# Designing a minibinder against a phage head closure protein

The target was a phage head closure protein from Bacillales.

Target sequence: MLPSNYRHRIRILEVTIEIDELLQEIEVEKELGYFWADIRTLKGEDIQTAGMEFQKNTFRFIMRYNPAITSKMIIEYQGRRYDIDEIVNDNLRNKTLTIIGRTKLSV

Starting binder sequence: SEIDDRILDVMDEIYAFVNKMHKKLSKKEFDRLVKLEYRMVYALLDGDMKEFRKAFKEAKENFEGFSLSQENLDFIEFLAKNQ

Backbone model:
Amino acid sequence: MLPSNYRHRIRILEVTIEIDELLQEIEVEKELGYFWADIRTLKGEDIQTAGMEFQKNTFRFIMRYNPAITSKMIIEYQGRRYDIDEIVNDNLRNKTLTIIGRTKLSV
Amino acid sequence: SEIDDRILDVMDEIYAFVNKMHKKLSKKEFDRLVKLEYRMVYALLDGDMKEFRKAFKEAKENFEGFSLSQENLDFIEFLAKNQ
């Protein structure tokens, strides 16, 4: 019996800007937590097109429903960060979420 | 599937314990618990119930308060029978 595809450990966090005692803007990370997710490509066909930039860097992160996740948060997986483009409550049933995450070009 | 949902329930319960213990354990003890968490989770996802039970027993013996709900224990027994 094969169990499930929720075998990827993802980290979800929010980055905000705060002002320190020297009136400098600093980035503060607020971690929501770690979640087990299934990660799928949008099409499964983005072959090679200049490597993994642009559209090939967009994935579906499928996980247990969690209403605390917002589109202002970031997904981190294996050293890469993904901006959240969309959060879908699958079939509006509060069972699973599909999160569309897109990473940016490095540097 | 309902089986995937139940697997996620077990994984969530294990994670909840590990997260609770983060501030209560030394770094060495916490690192050991995290390794056991990963062993249990990957064994569960791979359907390797012998390895799951081995890691579960080790976690229960070495970390006070580690347990699963009876519902999740019953599900583990179900998986072991149908391995």

All structures and mutation effects were computed, and none was measured experimentally.

## Step 1

The binder's second helix received tyrosine 38 to alanine, tyrosine 42 to phenylalanine and aspartate 46 to serine. The starting design, the initial template, had no reliably modelled placement, so its contacts were unknown. The predicted hold on the target became looser. The variant could not be placed either, leaving the loss unexplained.

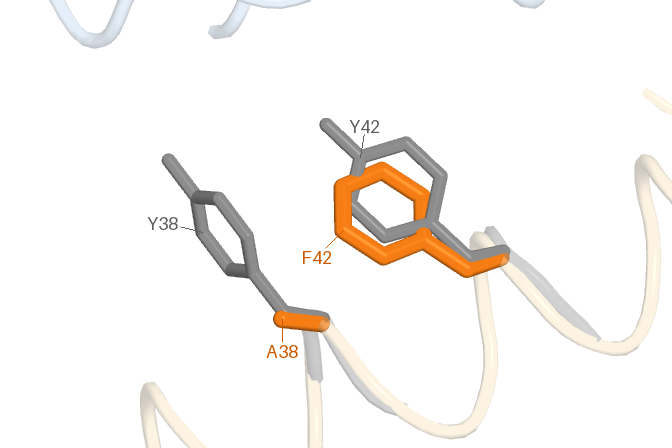
Tyrosine 38 to alanine and tyrosine 42 to phenylalanine, with the old binder overlaid on the new pose, old side chains gray, new ones orange and no target residue (otherwise blue) near enough to draw. Each close-up shows one of several predicted models, with close polar atoms joined by dashes; the text follows the consensus of the predictions, so the two can differ.

## Step 2

The binder mutations were leucine 8 to alanine, aspartate 9 to serine and tyrosine 38 to phenylalanine, again with no known contacts. The prediction classed them as affinity-lowering. The binding geometry remained too uncertain to suggest why.

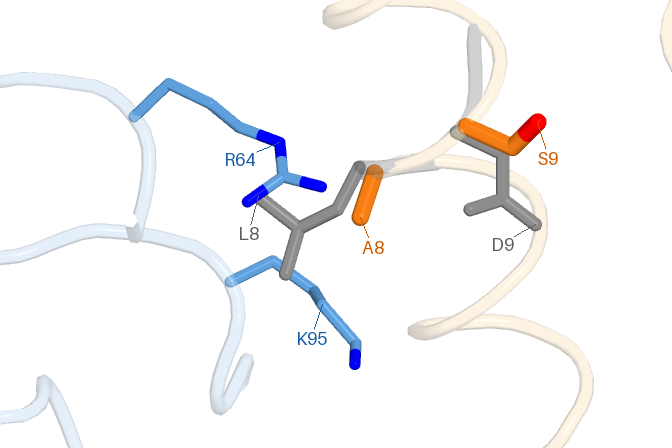
Overlay of leucine 8 to alanine and aspartate 9 to serine, near target Arg64 and Lys95.

## Step 3

This step changed binder leucine 8 to tyrosine, methionine 11 to valine and aspartate 46 to lysine, all without established partners. The variant was expected to grip more loosely than the template. No dependable contacts emerged to explain this.

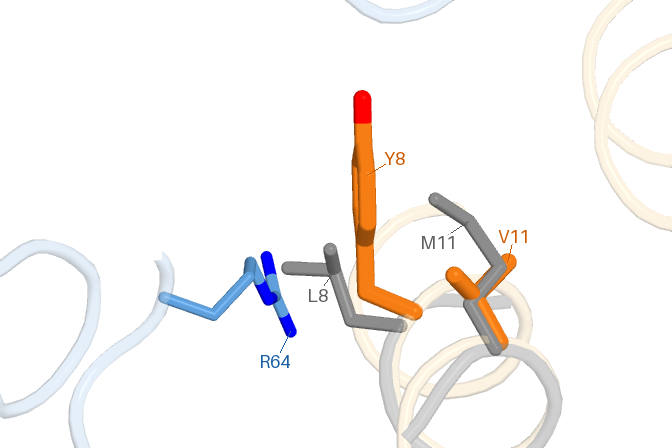
Overlay of leucine 8 to tyrosine and methionine 11 to valine, near target Arg64.

## Step 4

Leucine 8 to phenylalanine came alone, in the first helix of the still unplaced binder. The variant was predicted to bind more strongly and became the template. In a now credible complex, Phe8 rested against target Tyr6 and Arg64, suggesting that its nonpolar ring helped seat the helix.

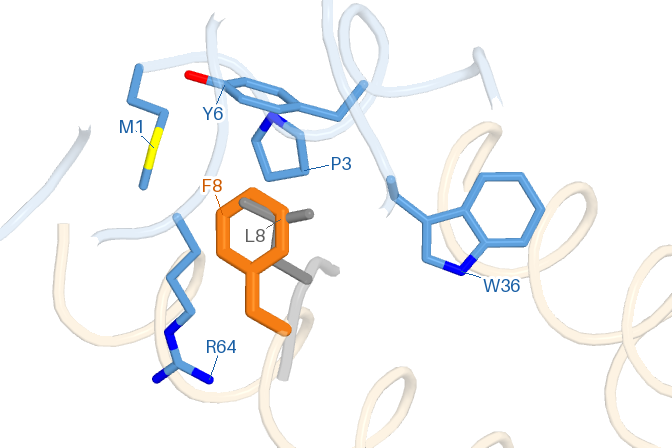
Leucine 8 to phenylalanine, with target Met1, Pro3, Tyr6, Trp36 and Arg64.

## Step 5

Binder phenylalanine 8 to tyrosine was paired with leucine 45 to phenylalanine. Phe8 had touched target Tyr6 and Arg64, and Leu45, in the second helix, target Ser4 and Arg7. The predicted outcome was a large loss of affinity. The placement became uncertain again, perhaps because the added hydroxyl or the bulkier residue 45 fitted poorly.

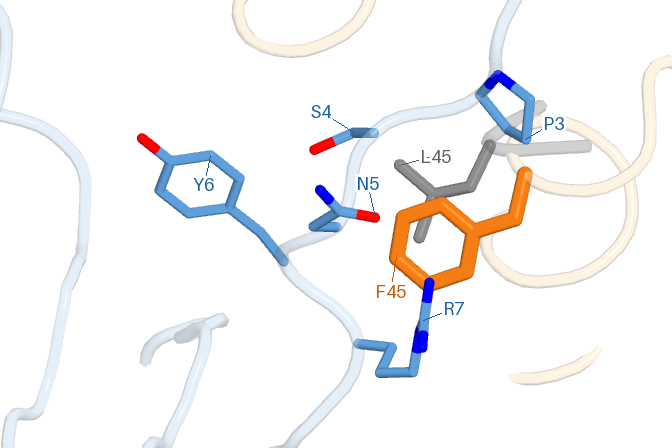
Leucine 45 to phenylalanine, beside target Pro3 through Arg7.

## Step 6

Binder aspartate 5 to glutamate lengthened a first-helix side chain that had formed a salt bridge with target Lys95. The modelled hold became much looser. No reliable placement survived, so contacts could not explain why this template tolerated a charge-preserving mutation so badly.

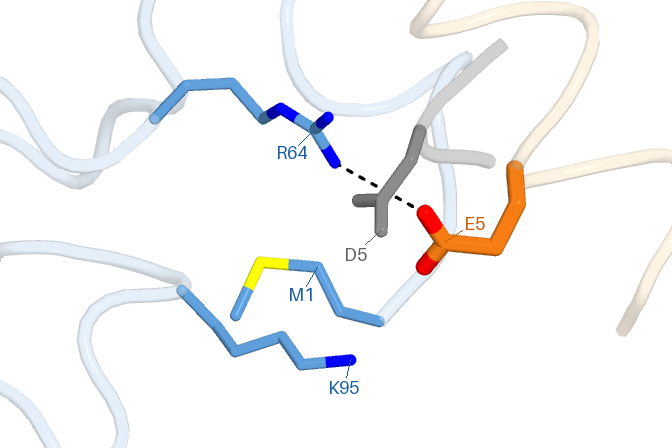
Aspartate 5 to glutamate, with target Met1, Arg64 and Lys95.

## Step 7

The binder received tyrosine 15 to threonine and tyrosine 42 to phenylalanine. Tyr15, in the first helix, had lain against target Arg9 and Tyr34, hydrogen bonding to the latter's backbone. Tyr42 had touched target Arg7 and Trp36 and bonded to the Arg7 backbone. The pair was computed to be strongly affinity-enhancing and entered the template.

Thr15 touched target Tyr34 and hydrogen bonded to Trp36, while Phe42 kept the packing without the backbone bond. Binder Asn19 gained contact with target Gly33 and a bond to the Tyr34 backbone, and binder His22 bonded to target Glu31. The smaller residue 15 may have let the helix settle closer, although neither mutation was tested alone.

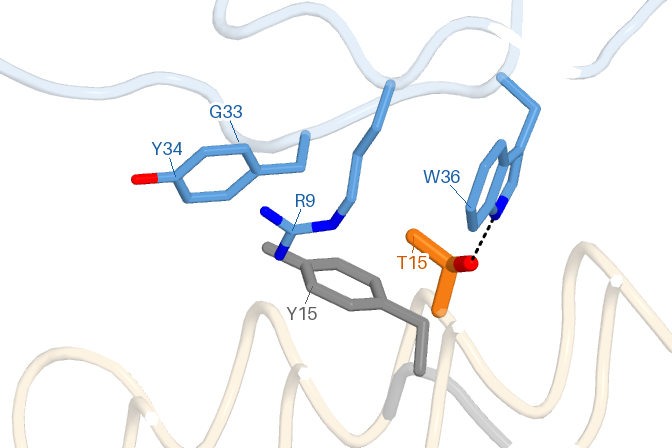
Tyrosine 15 to threonine, with target Arg9, Gly33, Tyr34 and Trp36.

## Step 8

Binder asparagine 19 to histidine accompanied phenylalanine 42 to leucine. Asn19 had engaged target Gly33 and the Tyr34 backbone, and Phe42 target Arg7 and Trp36. Predicted binding was weaker than the template's. His19 bonded to target Glu31 instead of the backbone, and Leu42 no longer reached target Trp36. Either loss could have mattered.

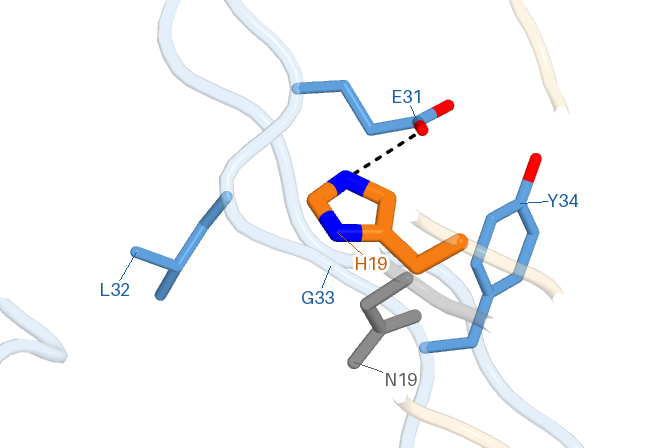
Asparagine 19 to histidine, beside target Glu31 through Tyr34.

## Step 9

Binder aspartate 12 to asparagine replaced a first-helix salt bridge partner of target Arg64. A loss of affinity was predicted. Asn12 only grazed that arginine, and binder Leu45 lost contact with target Ser4. Since aspartate and asparagine are similar in size, the missing charge was the likely cause.

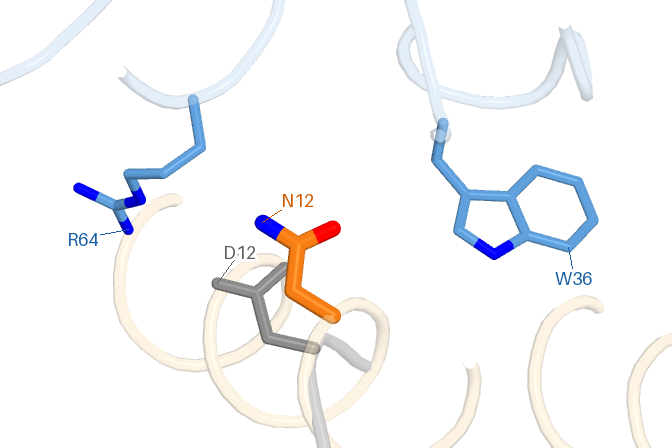
Aspartate 12 to asparagine, with target Trp36 and Arg64.

## Step 10

The binder mutations were asparagine 19 to isoleucine, histidine 22 to arginine and glutamate 37 to threonine. Asn19 and His22 had hydrogen bonded to the target's Tyr34 backbone and Glu31, respectively. Glu37, in the second helix, had paired with target Arg9 and touched Trp36. The computed hold became far looser.

Ile19 could not supply the backbone bond, and Thr37 scarcely reached target Arg9. Arg22 formed a salt bridge with target Glu31 but approached the positive Arg11. Lost polar contacts and repulsion may both have contributed.

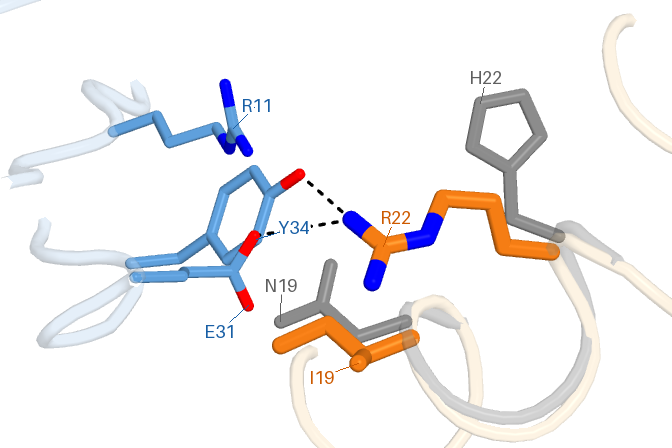
Overlay of histidine 22 to arginine and asparagine 19 to isoleucine, with target Arg11, Glu31 and Tyr34.

## Step 11

Binder asparagine 19 to glutamine came with leucine 45 to alanine. Asn19 had engaged target Gly33 and Tyr34, while Leu45 had covered target Pro3, Ser4 and Arg7. The pair was predicted to be affinity-lowering. Gln19 kept the backbone bond, but binder His22 lost its bond to target Glu31, and Ala45 reached only target Pro3. A disturbed neighbour or reduced packing could explain the decline.

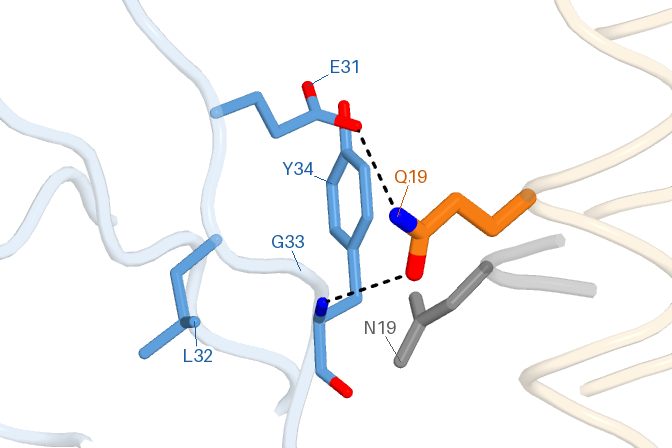
Asparagine 19 to glutamine, beside target Glu31 through Tyr34.

## Step 12

This step changed binder aspartate 4 to threonine, methionine 11 to glutamine and phenylalanine 30 to tyrosine. These had touched target Pro3, Trp36 and Tyr34, respectively. The expected grip was looser than the template's. Gln11 bonded to the target's Tyr6 backbone and Tyr30 to target Arg9, but binder positions 4 and 30 lost their packing. New hydrogen bonds apparently did not compensate, perhaps because polar groups must give up water to form them.

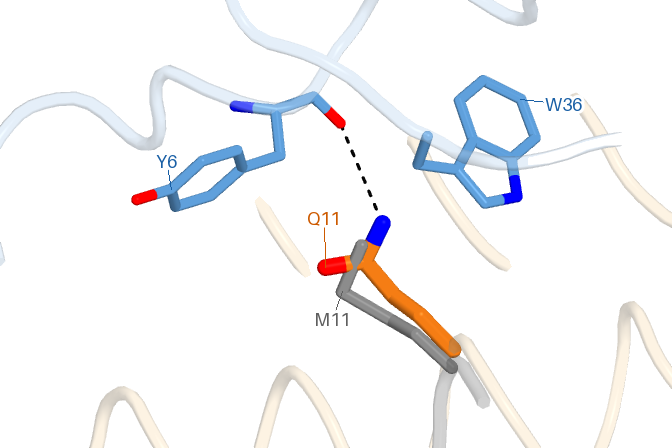
Methionine 11 to glutamine, with target Tyr6 and Trp36.

## Step 13

Binder histidine 22 to arginine was tested alone. His22 had lain against target Glu31 and Tyr34, hydrogen bonding to the former. The variant was modelled as binding less strongly. Arg22 formed a salt bridge with target Glu31 and bonded to Tyr34, yet sat near target Arg11, and binder Asn19 lost contact with target Gly33. Repulsion between the arginines may have outweighed the new attraction.

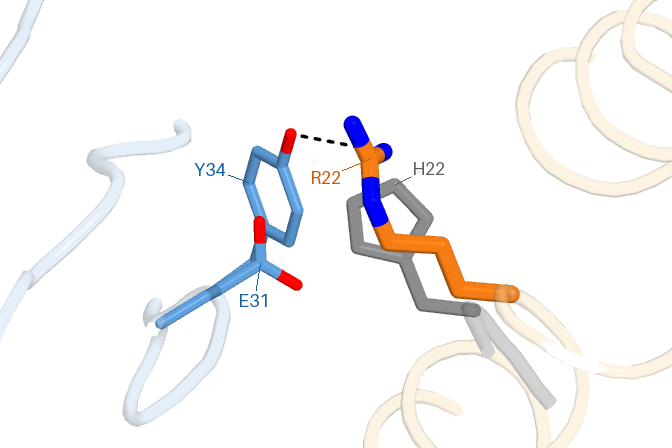
Histidine 22 to arginine, with target Glu31 and Tyr34.

## Step 14

Binder leucine 45 to glutamate put a charge where leucine had covered target Pro3, Ser4 and Arg7. The prediction was a large loss of affinity. Glu45 formed a salt bridge with target Arg7 but left Pro3, and binder Phe42 lost contact with target Trp36. This patch seemed to reward nonpolar coverage over charge pairing.

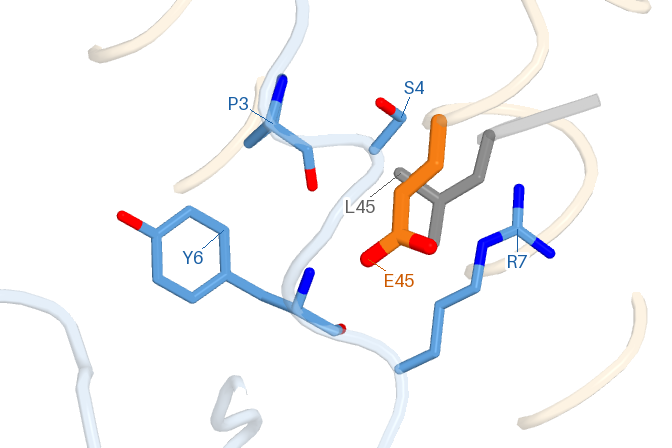
Leucine 45 to glutamate, with target Pro3, Ser4, Tyr6 and Arg7.

## Step 15

The binder received aspartate 9 to proline, threonine 15 to methionine and tyrosine 38 to leucine. Asp9 had paired with target Arg64, Thr15 had bonded to target Trp36, and Tyr38 had touched target Arg9 and Trp36. The predicted hold loosened greatly.

Met15 packed broadly, but Leu38 lost target Arg9, and the salt bridges from binder positions 9 and 12 to target Arg64 disappeared. Proline, lacking a backbone amide hydrogen, may have distorted the first helix, though its effect was not isolated.

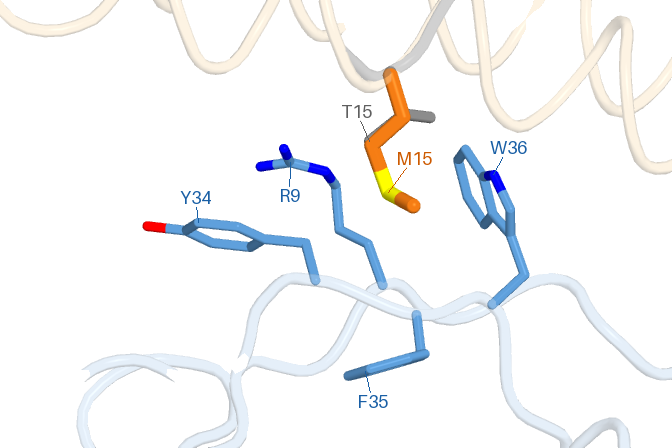
Overlay of threonine 15 to methionine, with target Arg9, Tyr34, Phe35 and Trp36.

## Step 16

Binder aspartate 4 to tyrosine and methionine 11 to phenylalanine replaced first-helix residues touching target Pro3 and Trp36, respectively. The variant was computed to be strongly affinity-lowering. Tyr4 engaged target Tyr6, but Phe11 hardly met target Trp36, and binder Asn19 and His22 lost their hydrogen bonds. The rings may have shifted the whole helix.

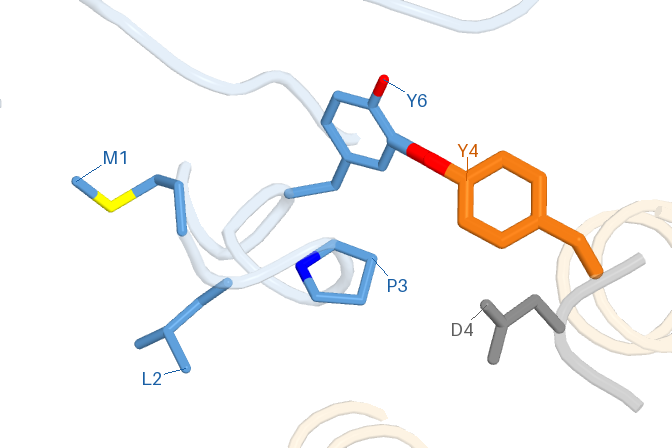
Aspartate 4 to tyrosine, with target Met1, Leu2, Pro3 and Tyr6.

## Step 17

The binder mutations were aspartate 5 to glutamate, phenylalanine 8 to leucine and phenylalanine 42 to tyrosine. Asp5 had paired with target Lys95; Phe8 had touched target Pro3, Tyr6 and Arg64; and Phe42 had met target Arg7 and Trp36. The variant was expected to grip more tightly and became the template.

Glu5 paired with target Arg64. Leu8 kept the ring's partners, added target Met1 and bonded through its backbone to Arg64. Tyr42 regained its bond to the target's Arg7 backbone. No single mutation could be credited, but the contrast with steps 4 and 6 suggested that preferences at binder positions 5 and 8 depended on the surrounding sequence.

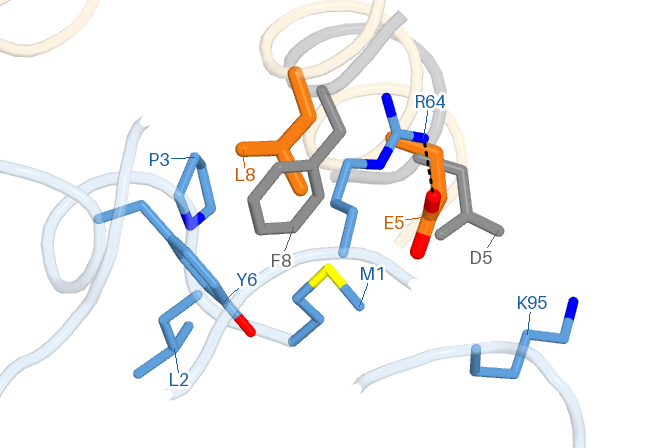
Phenylalanine 8 to leucine and aspartate 5 to glutamate, with target Met1, Pro3, Tyr6, Arg64 and Lys95.

## Step 18

Binder tyrosine 38 to isoleucine accompanied isoleucine 76 to threonine. Tyr38 had touched target Arg9 and Trp36, while Ile76, in the fourth helix, had no consistent target partner. Predicted binding was about as strong as before, and the template was retained. Ile38 kept both contacts, binder Glu37 gained a bond to target Trp36, and Thr76 stayed unengaged. A ring at position 38 therefore seemed dispensable.

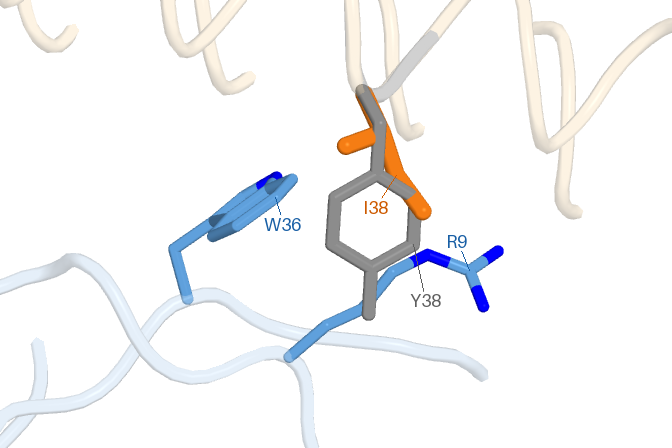
Tyrosine 38 to isoleucine, with target Arg9 and Trp36.

## The best design and what the target favored

The best design came from step 17 and was predicted to bind far better than the start. Because positions 8 and 42 had reverted, its only net mutations were aspartate 5 to glutamate and tyrosine 15 to threonine.

Final binder sequence: SEIDERILDVMDEITAFVNKMHKKLSKKEFDRLVKLEYRMVYALLDGDMKEFRKAFKEAKENFEGFSLSQENLDFIEFLAKNQ

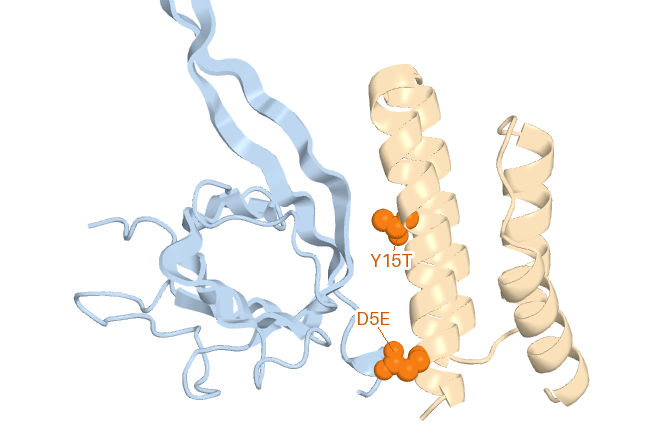
The final complex, with the target pale blue, the binder pale orange and side chains differing from the start as orange spheres.

The predictions favored an interface carried by the binder's first two helices. On the first, acidic residues at 5, 9 and 12 surrounded target Arg64, a nonpolar residue at 8 covered target Pro3 and Tyr6, and Met11 met target Trp36. Farther along, the modestly sized polar Thr15, Asn19 and His22 bonded to the target's Trp36, Tyr34 backbone and Glu31, respectively.

On the second helix, the favored design paired Glu37 with target Arg9 and Asp46 with target Arg7. It set Phe30 against target Tyr34, and Val41, Tyr42 and either tyrosine or isoleucine at 38 against target Trp36. Nonpolar Leu45 covered target Pro3 and Arg7.

The predictions argued against neutralizing binder Asp12, or placing arginine at 22 or glutamate at 45, even for a new salt bridge. With less certainty, since these came in combinations, they also disfavored proline in the first helix, rings at 4 and 11, and replacing Asn19.